Q: The target is a bacterial glutaredoxin.

Target sequence: MDKELQDKIEGLIASKKIFLFMKGTPDAPMCGFSAGVTNVLRSLGADYNSFNVLSDMSIREGIKEFANWPTIPQLYIDGEFIGGHDIVVEMARSGELQKKIGA

Starting binder sequence: SPYMNFDKKEFEREAEKFAKKPVKNPKIRAFFNKLLEKYYKVKAQLKKVSDKESPIYKRLKKKQADFIEELYDTMEFVYEYDAREQ

Predicted structure:
């Protein structure tokens, strides 16, 4: 991955405590998996930034390599890759996501 | 886009072949196999819906499309990594 793309991805992840790569936007998600994560974050009152990967294919493909994970959405908290849709939903059910987000 | 010439029969053959291949990351293996199972469940549900203009049919079709995209992205990701490591 070239340095410029890696720096951009790192900058996005660091822009807020909670960061979401998704298809679409929180108000208009374009995929059911992305919608599912936004619904979880909204239900928890989370304050987060997001990036619509459909707007930039270099970012869309780069984040798969960066996280070593093939799909979108991808959730980051405090710079740590948390997971995709299924992991985020399970962590919300278990209360683990609430702990990661903090008080 | 690698998905512009989508062929459902070819997709299913490739996905079933992929389901039997070893992959380096066991989390990706588990994720793929679970997602493929969900794909076939949605395919079966679609066969039971007679009204193809109904909201339920449209939601299931969108869900199926989402599964296809995720499965195809996963296969491409793994094939790309396997090719690099040879």
């Amino acid at each position: 991955m070239d340095k410029e793309l890696q720096d951009k991805i790192e900058g996005l992840i660091a822009s807020k405590k909670i960061f979401l790569f998704m298809k679409g936007t929180p108000d208009a998600p374009m995929c059911g998996f992305s919608a599912g994560v936004t619904n979880v974050l909204r239900s928890l009152g989370a304050d987060y930034n997001s990036f619509n990967v459909l707007s930039d294919m270099s970012i869309r493909e780069g984040i798969k390599e960066f996280a070593n994970w093939p799909t979108i959405p991808q959730l980051y908290i405090d710079g740590e890759f948390i997971g995709g849709h299924d992991i985020v939903v399970e962590m919300a059910r278990s209360g683990e996501l609430q702990k990661k987000i903090g008080a | 886009s690698p998905y512009m010439n989508f062929d459902k029969k070819e997709f299913e053959r490739e996905a079933e072949k992929f389901a039997k291949k070893p992959v380096k990351n066991p989390k990706i293996r588990a994720f793929f196999n679970k997602l493929l199972e969900k794909y076939y469940k949605v395919k079966a549900q679609l066969k039971k819906v007679s009204d193809k203009e109904s909201p339920i049919y449209k939601r299931l079709k969108k869900k199926q499309a989402d599964f296809i995209e995720e499965l195809y992205d996963t296969m491409e990701f793994v094939y790309e990594y396997d090719a690099r490591e040879q």

A: Every structure and ranking here comes from predictions of the interface, and none has been measured in an experiment.

Q: The first step changes Ile28 to Ala and Lys34 to His, both in the binder's second helix. How does it rank?

A: Lower than the start, which remains the current lead. Ile28 rests against the target's Trp69 and Pro70, and Lys34 grazes its Asp86; neither new residue holds a contact. Binder Phe31 now reaches Pro70, but binder Glu76 and Glu80 come close to the like-charged target Glu61. Lost packing and repulsion may both contribute.

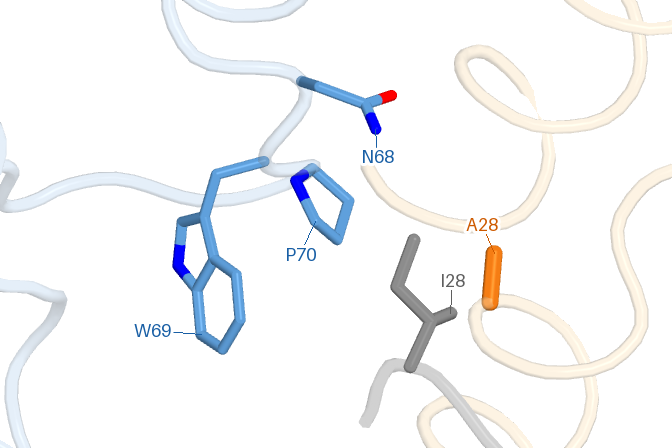
Binder Ile28 to Ala beside target Trp69 and Pro70, with the old side chain gray, the new one orange and target residues blue. Only one of the repeated predictions is pictured each time, with dashes for its possible hydrogen bonds; the text goes by what most predictions agree on, which may be fewer bonds.

Q: What about Ile28 to Glu alone?

A: It ranks far lower. The binder has no reliable placement, so its new contacts are unknown. A charged carboxylate is probably a poor partner for the rings of target Trp69 and Pro70, which isoleucine covers with hydrocarbon.

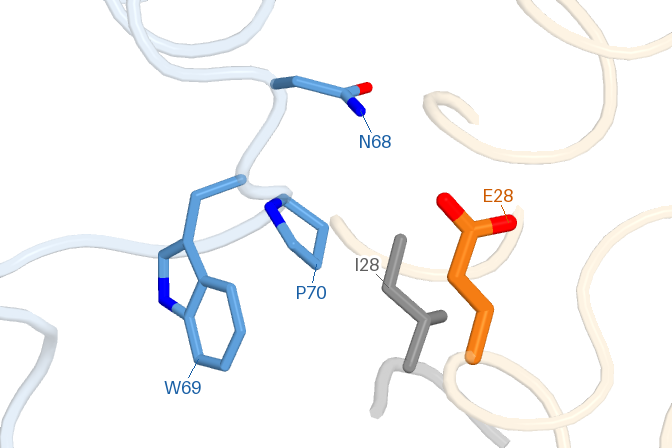
Binder Ile28 to Glu near target Asn68, Trp69 and Pro70.

Q: And Thr74 to Met with Phe77 to Met, in the binder's third helix?

A: This pair also ranks far lower, with an uncertain bound structure. In the current lead, Thr74 touches target Pro70, while Phe77 lies across target Lys64, Asn68, Trp69 and Pro70. Methionine is hydrophobic but flexible, so shape may matter here, though either replacement could be responsible.

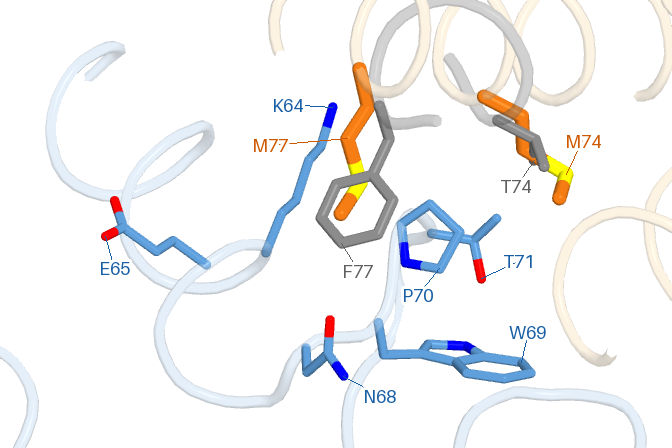
Binder Thr74 to Met and Phe77 to Met by target Lys64, Asn68, Trp69 and Pro70.

Q: How does the binder fare with Ile28 to Glu plus Glu70 to Asn?

A: It falls far lower, and no dependable complex emerges. Glu70, in the third helix, meets target Phe33 and hydrogen-bonds to target Thr71. Asparagine is shorter and neutral, but since Glu28 alone causes a large drop, this step says little about position 70.

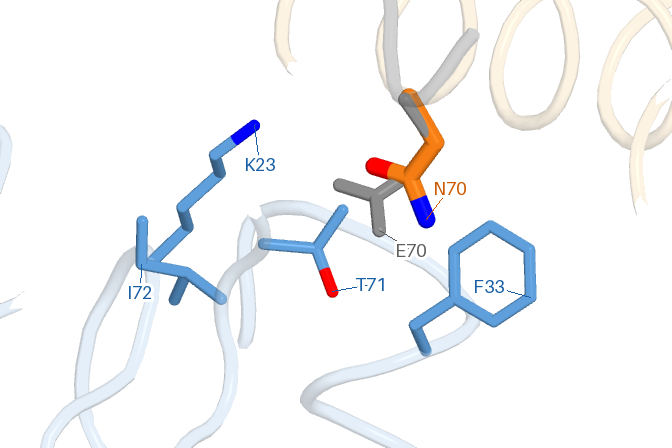
Binder Glu70 to Asn among target Lys23, Phe33 and Thr71.

Q: Suppose the binder takes Lys27 to Arg and Thr74 to Asn?

A: The ranking is far lower, with no trustworthy placement. Lys27, in the second helix, only brushes target Trp69, and arginine keeps its charge. Asn74 lacks threonine's methyl group and may suit the nonpolar ring of target Pro70 less well, but the two effects cannot be separated.

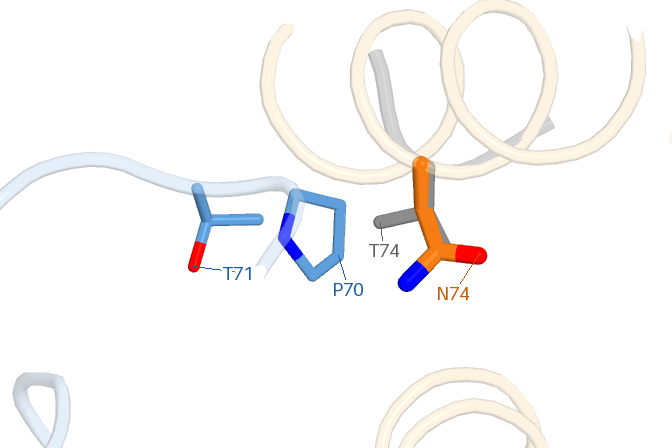
Binder Thr74 to Asn next to target Pro70 and Thr71.

Q: What comes of Phe31 to His in the binder's second helix and Phe67 to Ile in its third?

A: That design ranks far higher and becomes the current lead. Phe31 lies against target Trp69 and Thr71; His31 keeps the Trp69 contact and hydrogen-bonds to Thr71. Ile67 leans on target Phe33, as Phe67 does. A ring with polar nitrogens plausibly suits a spot offering both an aromatic face and a hydrogen-bond partner, although the gain belongs to the pair.

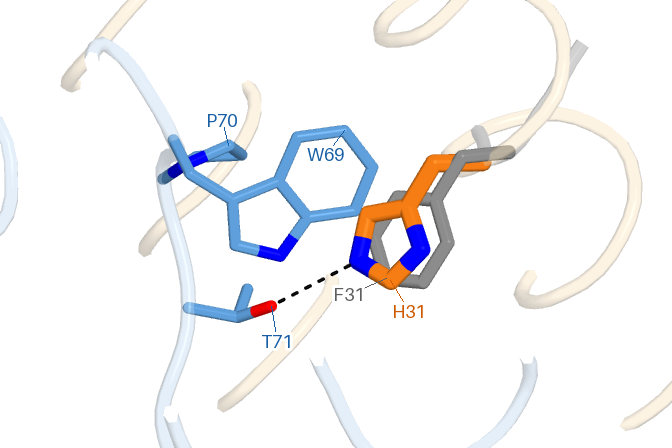
Binder Phe31 to His with target Trp69, Pro70 and Thr71.

Q: From there, what do Asp66 to Asn and Ile67 to Val do in the third helix?

A: They send the design far lower. Asp66 touches target Cys31 and Phe33 and hydrogen-bonds to the backbone of target Gly32; Asn66 keeps only Cys31. Val67 still meets Phe33, as binder Lys38 now does, but binder Lys62 loses its hydrogen bond to the backbone of target Met30. A carboxylate accepts a backbone NH better than a neutral amide does, which may explain part of the drop.

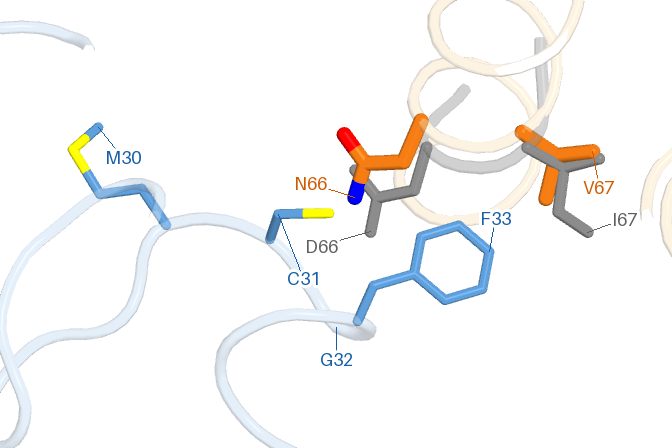
Binder Asp66 to Asn and Ile67 to Val along target Met30, Cys31, Gly32 and Phe33.

Q: What about binder Phe77 to Lys?

A: Far lower, and the complex cannot be modelled with confidence. The broad ring covering the target's patch around Pro70 gives way to a thin, charged chain. That probably sacrifices packing and may also repel target Lys64.

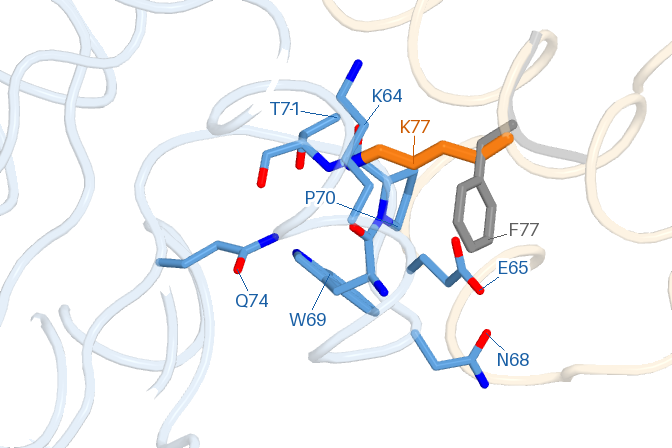
Binder Phe77 to Lys, overlaid on the earlier design's pose, near target Lys64, Asn68, Trp69 and Pro70.

Q: And Glu69 to Tyr, in the same binder helix?

A: This one ranks lower. Glu69 forms salt bridges with target Lys23 and Arg60, whereas tyrosine finds no lasting partner. Those positive side chains appear to favor an acid opposite them.

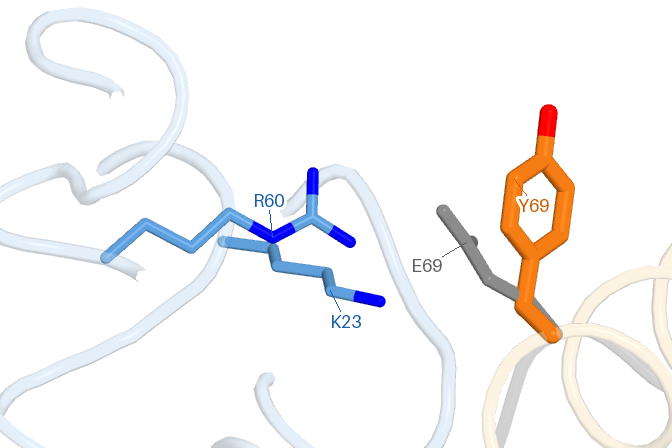
Binder Glu69 to Tyr with target Lys23 and Arg60.

Q: Where do Lys62 to Ile and Asp66 to Ser, both in the third helix, leave the binder?

A: Far lower. Ile62 has no amine to donate a hydrogen bond to the backbone of target Met30. The short Ser66 loses the bond to target Gly32 and only skims Cys31 and Phe33 on either side. Losing both backbone anchors is the likely cost.

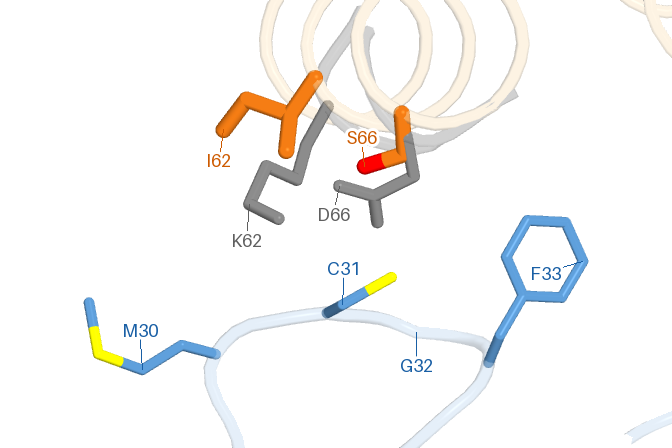
Binder Lys62 to Ile and Asp66 to Ser beside target Met30 through Phe33.

Q: What if the only replacement is binder Asp66 to Phe?

A: The design ranks far lower and has no settled placement. A phenyl ring cannot replace the hydrogen bond to target Gly32, and it may be too bulky so near the target's backbone.

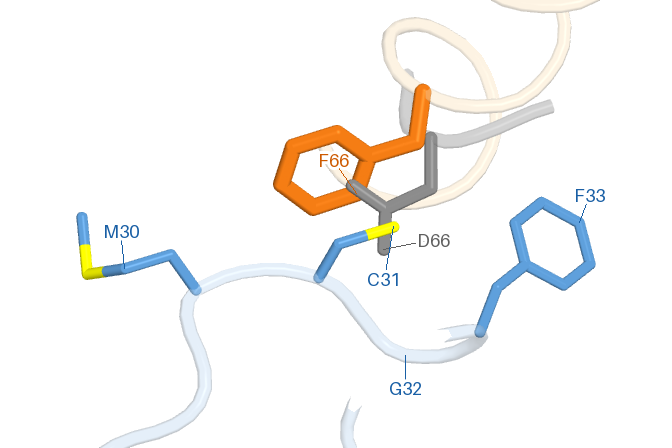
Binder Asp66 to Phe by target Cys31, Gly32 and Phe33.

Q: How about Phe77 to Ile with Arg84 to Asp, toward the end of the binder's third helix?

A: Again far lower, with the bound arrangement in doubt. Arg84 makes only glancing contact with target Glu65, though an aspartate could repel it. Isoleucine may fail to cover the surface that the flat Phe77 ring spans. Neither explanation is isolated here.

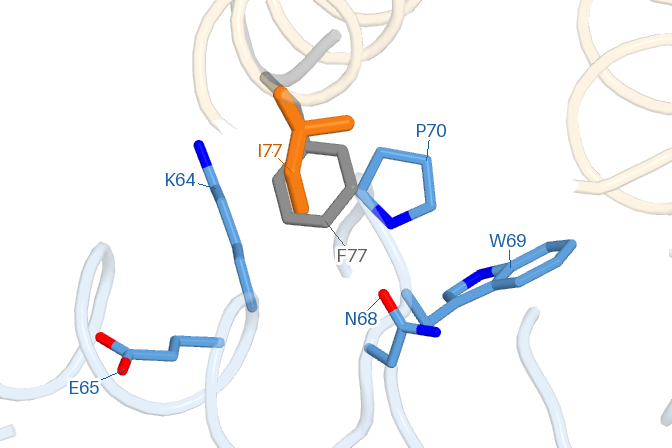
Binder Phe77 to Ile near target Lys64, Asn68, Trp69 and Pro70.

Q: And binder Tyr81 to Gln, in that same stretch?

A: It ranks higher and is carried forward as the current lead. Tyr81 rests on target Glu65, while Gln81 hydrogen-bonds to target Asn68. A flexible amide seems to match this polar edge better than a large ring.

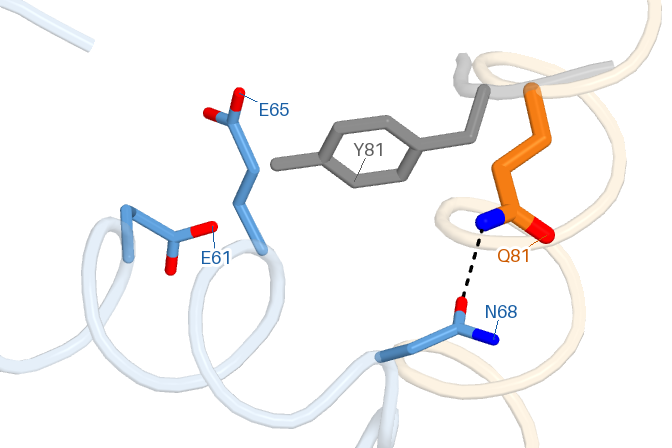
Binder Tyr81 to Gln with target Glu61, Glu65 and Asn68.

Q: What happens with Phe6 to Val, in a binder loop, and Glu70 to Asp?

A: The pair ranks higher, so both join the current lead. Neither residue at position 6 steadily touches the target. By this step Glu70 has a salt bridge with target Lys23 and touches target Phe33 and Thr71, and the shorter Asp70 does the same. The contacts do not explain the gain.

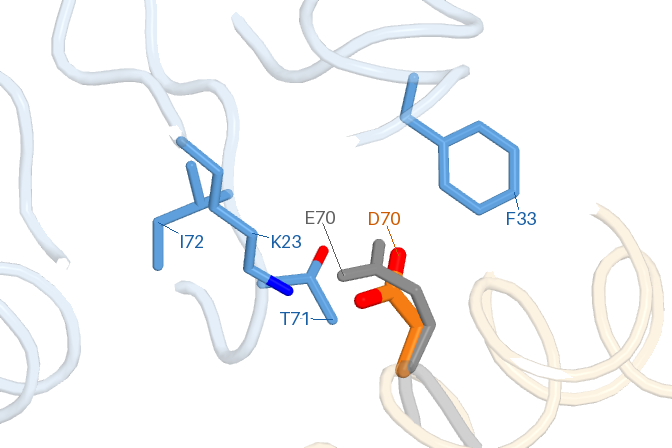
Binder Glu70 to Asp among target Lys23, Phe33 and Thr71.

Q: What of Ile28 to Val together with Asp66 to Gly?

A: That binder ranks far lower. Val28 retains target Trp69 and Pro70, but Gly66 loses target Cys31 and Gly32, and binder Lys62 releases target Met30. New contacts from binder Lys34 to target Asp86, including a salt bridge, and from binder Phe77 to Trp69 do not compensate. The other replacements of Asp66 suggest its loss is the main cause.

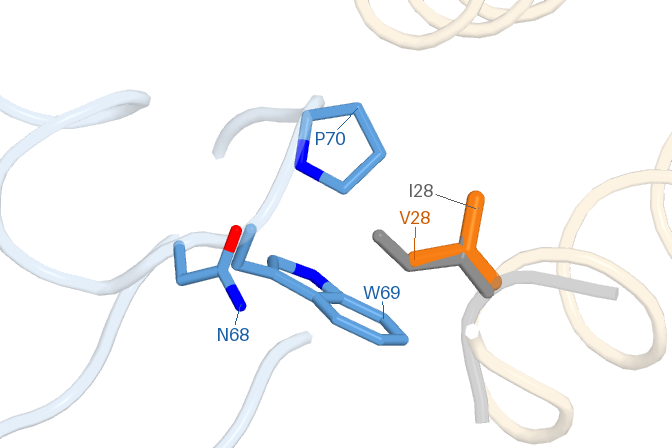
Binder Ile28 to Val beside target Trp69 and Pro70.

Q: How do binder Lys34 to Met and Ile67 to Glu compare?

A: They rank about level with the current lead, which stays. Met34 settles against target Asp86, which Lys34 scarcely reaches, and binder Phe77 picks up target Trp69. Glu67 still meets target Phe33, perhaps through its methylene groups, so this position seems to tolerate varied chemistry.

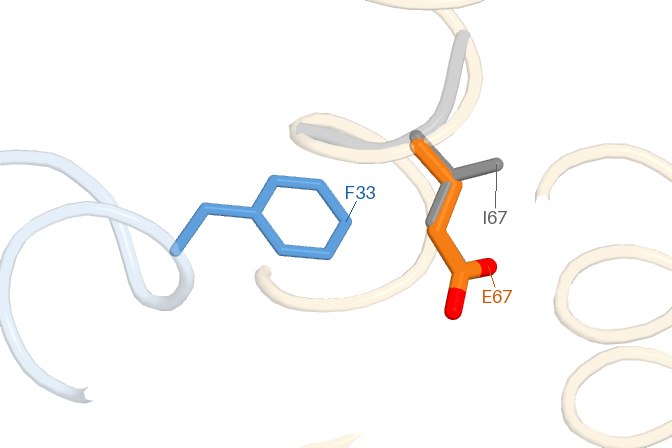
Binder Ile67 to Glu next to target Phe33.

Q: And Thr74 to Tyr with Gln81 to Glu in the binder?

A: The result ranks far lower. Tyr74 spreads from target Pro70 onto Trp69 and Thr71, while Glu81 loses the hydrogen bond to target Asn68. Binder Lys27, His31 and Asp73 gain packing against target Trp69, Ile87 and Pro70, respectively. However, His31 loses its hydrogen bond to Thr71, and the salt bridges from binder Lys38 to target Asp86 and binder Asp73 to target Arg60 break. The large ring may shift the binder, trading polar pairings for extra packing, though Glu81 could share the blame.

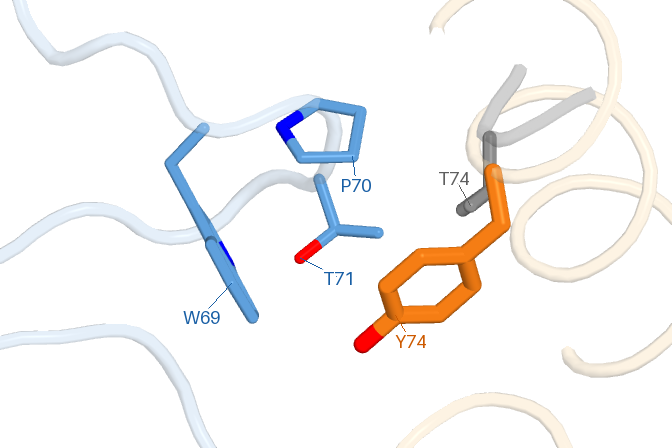
Binder Thr74 to Tyr by target Trp69, Pro70 and Thr71.

Q: What does binder Lys27 to Gly do?

A: The ranking is essentially unchanged, and the replacement is not kept. Either residue only grazes target Trp69, so the lysine side chain apparently contributes little.

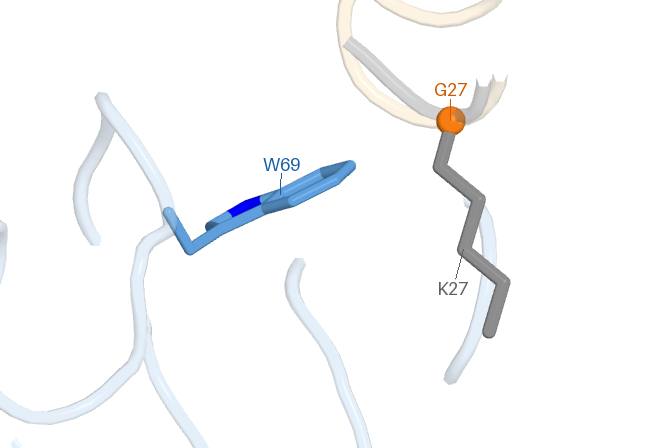
Binder Lys27 to Gly near target Trp69.

Q: Which design stands best overall?

A: The one carrying Phe6 to Val, Phe31 to His, Phe67 to Ile, Glu70 to Asp and Tyr81 to Gln. It ranks far higher than the start, and its interface is predicted with confidence.

Its sequence: SPYMNVDKKEFEREAEKFAKKPVKNPKIRAHFNKLLEKYYKVKAQLKKVSDKESPIYKRLKKKQADIIEDLYDTMEFVYEQDAREQ

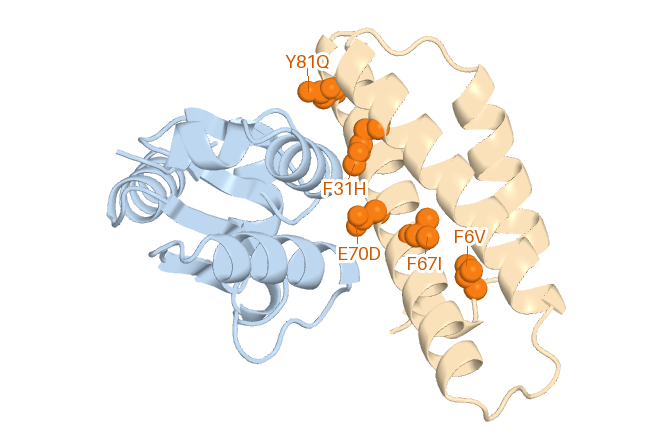
The whole final complex, with the target pale blue, the binder pale orange and side chains that differ from the start as orange spheres.

Q: What does this target want from a binder?

A: The predictions favor acids along the binder's third helix: Asp66 at the backbone of target Gly32, and Glu69, Asp70 and Asp73 facing the target's cluster of Lys23, Arg60 and Lys64. Binder Lys62 and Lys38 add links to the target's Met30 backbone and Asp86, respectively.

Around the target's loop from Asn68 to Thr71, they favor a binder with hydrophobic Ile28, compact Thr74 and aromatic Phe77, with His31 and Gln81 supplying hydrogen bonds. Binder Leu35 and Ile67 cover target Phe33, while binder positions 27, 34 and 67 appear to allow some variety.

They disfavor replacing the binder's Asp66, removing the acid at 69, or putting glutamate at 28 or lysine at 77. Larger residues at 74 also look risky, though they appear only alongside other replacements. Added packing is not enough to lift a design that loses its hydrogen bonds and salt bridges.